An arginine stands on a helix of the target, a DUF2524 family protein from Bacillaceae, with an acidic residue about one turn away on either side and leucines close by. A binder at this site meets positive charge, negative charge and hydrophobic surface within a small area. Our binder is a nanobody (VHH) of 121 residues.

Target sequence: MPLNHFEHVTEQLAQAKQAVERMQENQTGFAEAQQHVKIAEEALNELIHDPDLNSKTDQKEIQRASDLLRLIVETYQASN

Starting nanobody: DVQLVESGGGLVQAGGSLRLSCAASGFTVRDASMYWGRQAPGKGREWVSFITDDEGWTAYASSVKGRFTISRDNAKNTLYLQMNNLKPEDTALYYCAKPGGGLYSSEHDSWGQGTQVTVSS

All structures and binding effects here are predicted by computation, not measured at the bench. Numbering is sequential along each chain and follows no antibody scheme. Each mutant is made from, and compared with, the best design so far, called the incumbent.

The first mutant combines S33G in CDR1 with Y104F in CDR3. The starting nanobody has no reliable placement on the target, so neither original residue has contacts we can assign. Predicted binding is unchanged, and the placement remains uncertain.

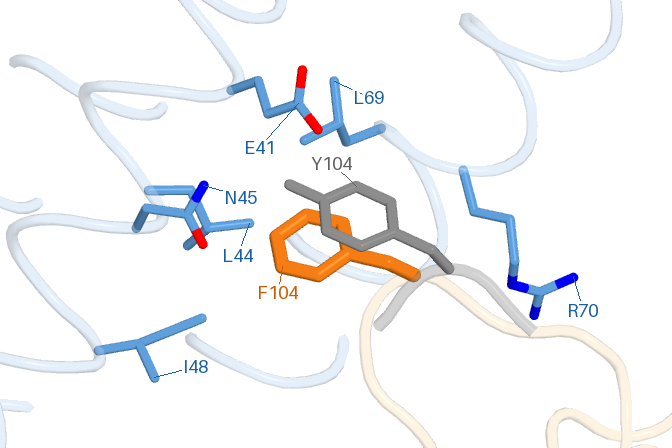
Y104F, with the old side chain in gray, the new one in orange, and target residues including E41, L69 and R70 in blue. Only one of the repeated predictions is pictured each time, with dashes for its possible hydrogen bonds; a bond that most other predictions lack is treated as absent in the text.

G102N gives a polar side chain to a CDR3 glycine with no established partner. The mutation is predicted to be tolerated, but there is still no dependable interface to interpret.

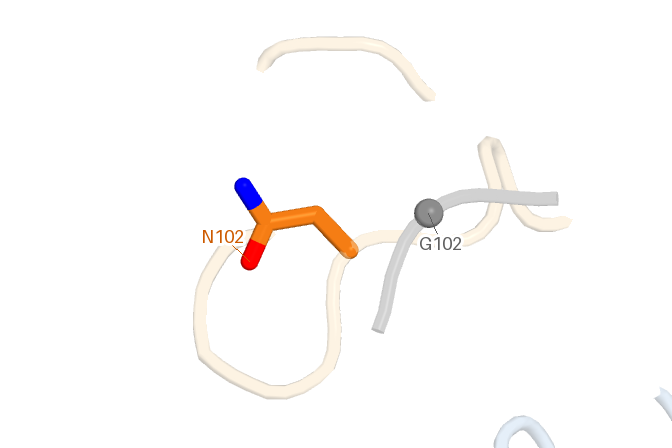
G102N, with no target residue near enough to be drawn.

S33W replaces the small CDR1 serine, its partners still unknown, with the largest aromatic side chain. Predicted binding is unchanged. The complex stays unresolved.

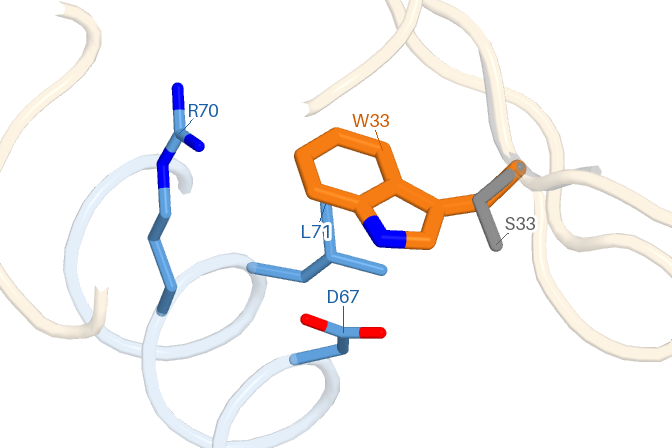
S33W beside target D67, R70 and L71, with the old binder superimposed on the new pose.

S105A removes a hydroxyl from CDR3, again with no known contact to lose. It is predicted to be tolerated and settles no binding mode, so the starting design remains the incumbent.

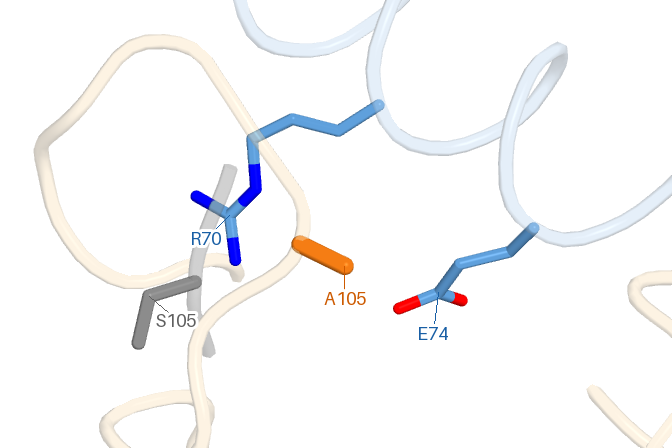
S105A with target R70 and E74.

W57D exchanges a bulky CDR2 tryptophan, whose contacts are likewise undefined, for a short acid. Predicted binding is improved, and this mutant becomes the incumbent. The nanobody now has a defined pose, in which D57 forms a salt bridge with target K17 and rests against K17 and L68. The charge pair plausibly helps locate the loop, although removing the large ring may also matter.

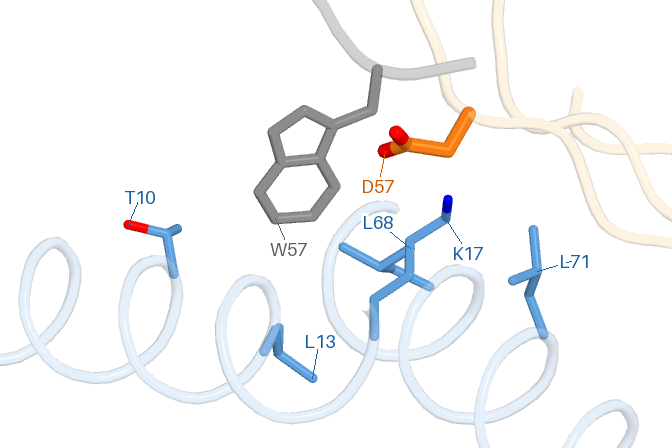
W57D among target residues including K17, L68 and L71.

Y104W enlarges a CDR3 tyrosine that lies against target E41 and hydrogen-bonds to it. Predicted binding is unchanged, and the incumbent stays. The tryptophan also bonds to E41 and reaches target V37, V73 and Q77. Nearby, the binder's G102 backbone bonds to target R70, and its L103 trades target S66 for E41 and R70. A broader set of contacts need not make a better design.

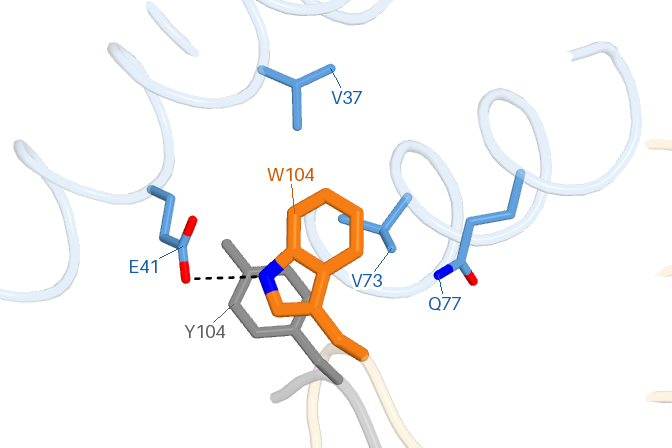
Y104W with target V37, E41, V73 and Q77, the old binder overlaid on the new pose.

Y35R puts a positive charge in CDR1, where the tyrosine hydrogen-bonds to target R70. The mutation is predicted to be damaging and is dropped. R35 makes a salt bridge with target E74 but also sits close to R70. Repulsion between the arginines, together with the lost hydrogen bond, probably outweighs the new pairing.

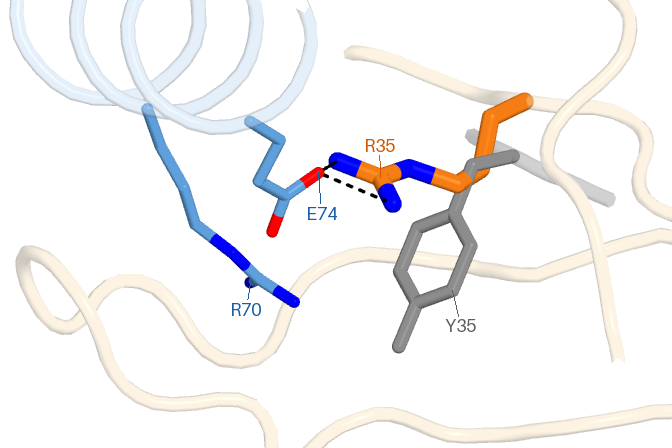
Y35R with target R70 and E74.

The next mutant combines F50M in CDR2 with Y104W. The phenylalanine contacts target D67 and L71, while the tyrosine engages E41. Predicted binding is improved, and both mutations pass into the incumbent. M50 lies against L71, and W104 keeps the E41 hydrogen bond while touching V73. Binder E55 and A59 also come into contact with target R64 and T75, respectively. Since Y104W alone is neutral, the flexible methionine is the likelier source of the gain, though the two may cooperate.

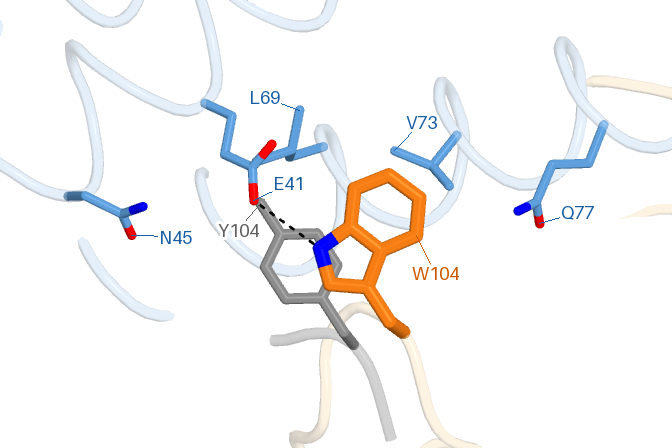
Y104W with target E41, N45, L69, V73 and Q77.

W104F removes the indole that bonds to target E41 and touches V73. It is predicted to be tolerated, and the incumbent keeps its tryptophan. Phenylalanine still leans on E41 but loses the hydrogen bond and the V73 contact, which suggests that neither is essential.

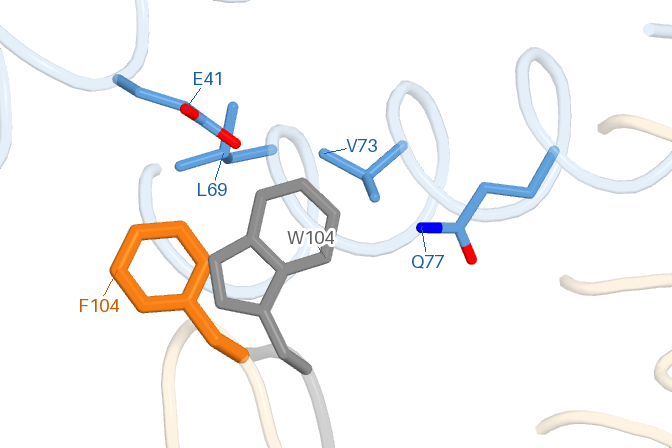
W104F with target E41, L69, V73 and Q77.

S33Y enlarges a CDR1 serine that now sits against target D67 and hydrogen-bonds to it. Predicted binding is greatly reduced. The tyrosine touches D67 and L68 without making that bond, and binder E55 loses its packing against target R64. A short side chain seems necessary to place the hydroxyl at the carboxylate. The earlier tolerance of glycine and tryptophan here fits this reading, since those mutants had no settled interface to disturb.

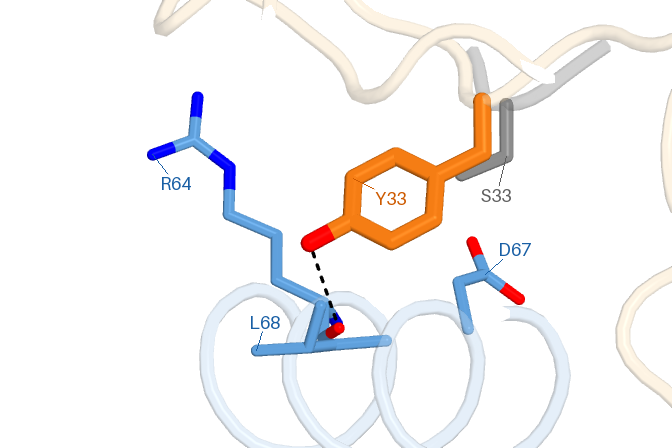
S33Y with target R64, D67 and L68.

T52V swaps a hydroxyl for a methyl group on a CDR2 residue that rests on target L68. The mutation is predicted to be advantageous and joins the incumbent. Valine contacts D67, L68 and L71. Elsewhere, the bond from binder Y35 to target R70 appears again, and binder S62 meets target S79 and makes a backbone-to-backbone hydrogen bond with A78. Threonine and valine have nearly the same shape, so the gain probably comes from presenting a nonpolar surface to the leucines.

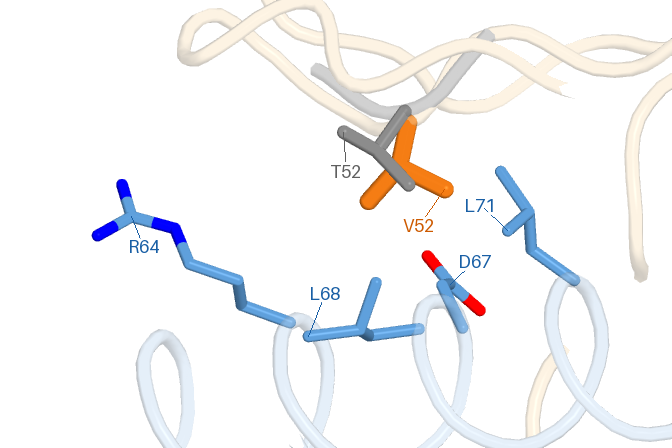
T52V with target R64, D67, L68 and L71.

M50F restores the original ring where methionine now touches target D67 and L71. The reversal is predicted to be strongly damaging, so methionine stays. Phenylalanine contacts R70 and L71, and binder S62 loses its backbone bond to target A78 and its packing on S79. The rigid ring may keep the nanobody from seating along the helix. This single mutation shows that, in this background, M50 matters in its own right.

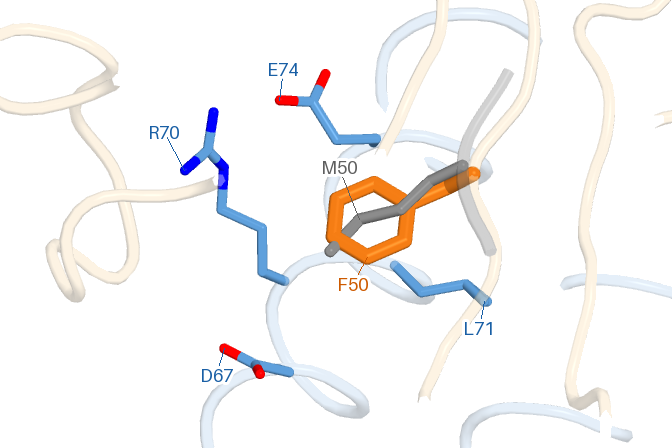
M50F with target D67, R70, L71 and E74.

G102S alters a CDR3 glycine that only grazes target Q63. Predicted binding is unchanged, and the mutation is not kept. The serine merely brushes target R70, as might be expected at the rim of an interface.

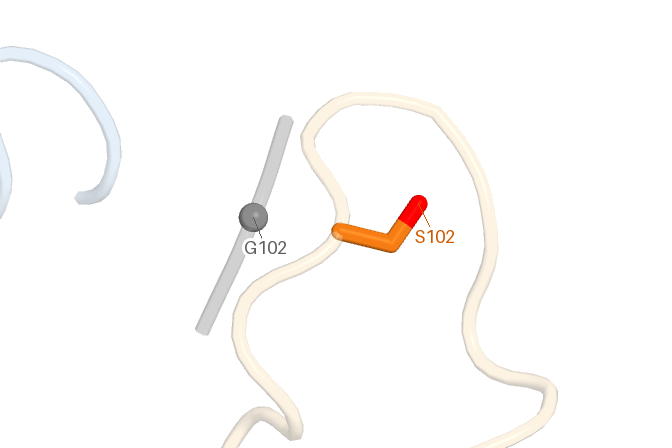
G102S, with no target residue within drawing distance.

L103E puts an acid in place of a CDR3 leucine in faint contact with target L44, N45, S66 and L69. It is predicted to be tolerated, without displacing the incumbent. The glutamate finds no lasting partner, so the leucine apparently contributes little.

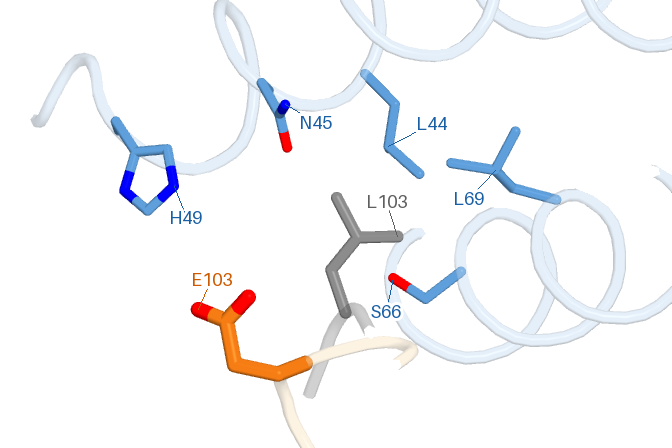
L103E with target L44, N45, H49, S66 and L69.

V52F enlarges the valine that nestles against target D67, L68 and L71. Predicted binding is sharply reduced. The ring contacts R64, D67 and L68 but not L71, while binder E55, D57 and A59 lose their packing against target R64, L68 and T75, respectively. The extra bulk probably pushes CDR2 out of place, so size appears to matter here as well as hydrophobicity.

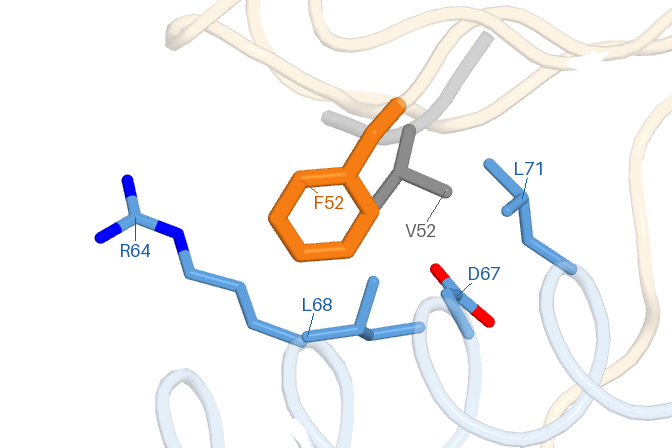
V52F with target R64, D67, L68 and L71.

S33P replaces the serine that hydrogen-bonds to target D67. The mutation is predicted to be severely damaging. Proline still touches D67 but cannot donate a hydrogen bond, and binder D53 and E55 no longer pack against target R64. Tyrosine and proline lose the same bond, which supports its importance, although proline may also distort the loop.

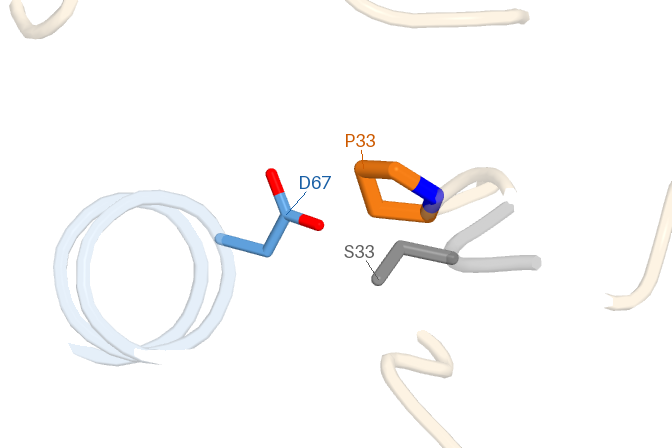
S33P with target D67.

P99E introduces an acid at a CDR3 proline that lightly contacts target D67 and R70. Predicted binding is greatly reduced. The glutamate forms a salt bridge with R70 but also lies near the negative D67, and binder M50 loses its contact with that aspartate. This mirrors Y35R: a charge that suits one target residue is likely repelled by its neighbor. Losing the rigidity of proline may add to the cost.

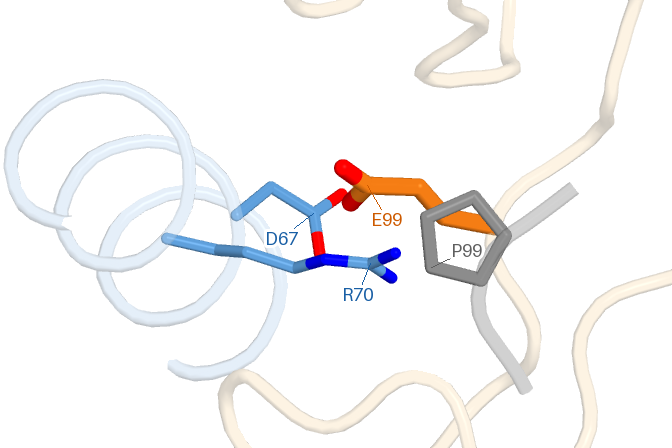
P99E with target D67 and R70.

A59D places a charge on a CDR2 alanine tucked against target L71 and T75. It is predicted to be highly damaging, and the nanobody can no longer be placed reliably. There are thus no new contacts to explain the result, but a carboxylate is probably too large and too costly to strip of water in this spot.

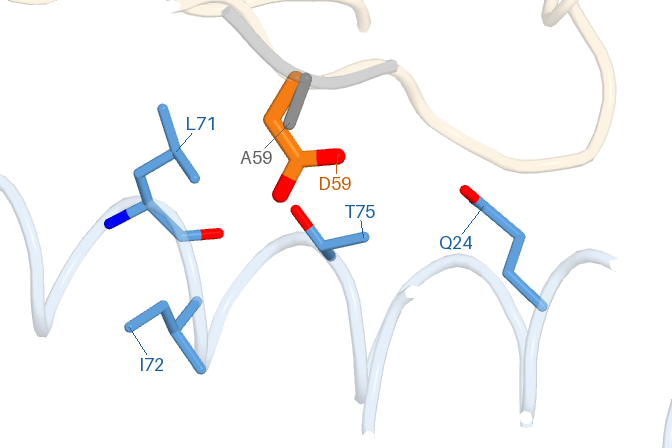
A59D with target Q24, L71, I72 and T75, the mutant overlaid on the earlier design's pose.

The best design overall is the incumbent carrying F50M, T52V, W57D and Y104W. Its predicted binding is greatly improved over the start, and its interface is modelled with moderate confidence.

Final nanobody: DVQLVESGGGLVQAGGSLRLSCAASGFTVRDASMYWGRQAPGKGREWVSMIVDDEGDTAYASSVKGRFTISRDNAKNTLYLQMNNLKPEDTALYYCAKPGGGLWSSEHDSWGQGTQVTVSS

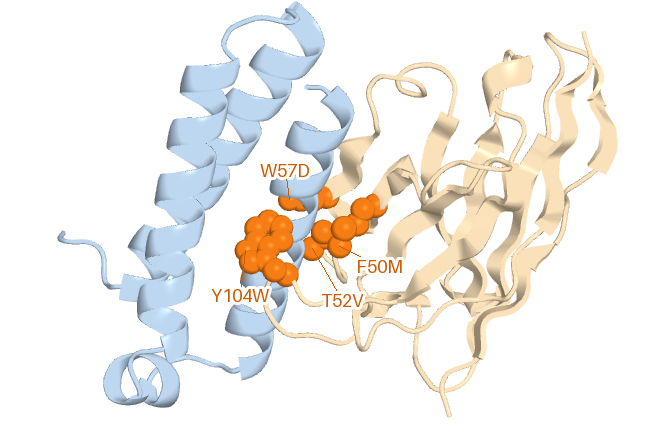
The whole final complex, with the target in pale blue, the binder in pale orange and side chains that differ from the start as orange spheres.

For this target, the predictions favor modest nonpolar side chains from CDR2 over the helical surface formed by L68, L71 and T75: flexible methionine at binder position 50, compact valine at 52 and alanine at 59. Beside them, they favor uncharged hydrogen-bonding residues, with binder S33 facing target D67 and Y35 facing R70, and an aspartate at 57 near target K17.

Other contacts appear in the final model but are untested by mutation. Binder D53 and E55 pair with target R64, and binder D109 with R70. From the framework, W47 covers target E74, T75 and A78, while S62, K65 and the backbone of Y60 hydrogen-bond to target Q24. CDR3 positions 102 to 104 look permissive, with tyrosine, tryptophan or phenylalanine serving at 104.

What the predictions disfavor is an aromatic ring at binder position 50 or 52, an acid at 59, loss of the short hydrogen-bond donor at 33, and a charge at 35 or 99 that gains a salt bridge only by approaching a like charge among the target's D67, R70 and E74.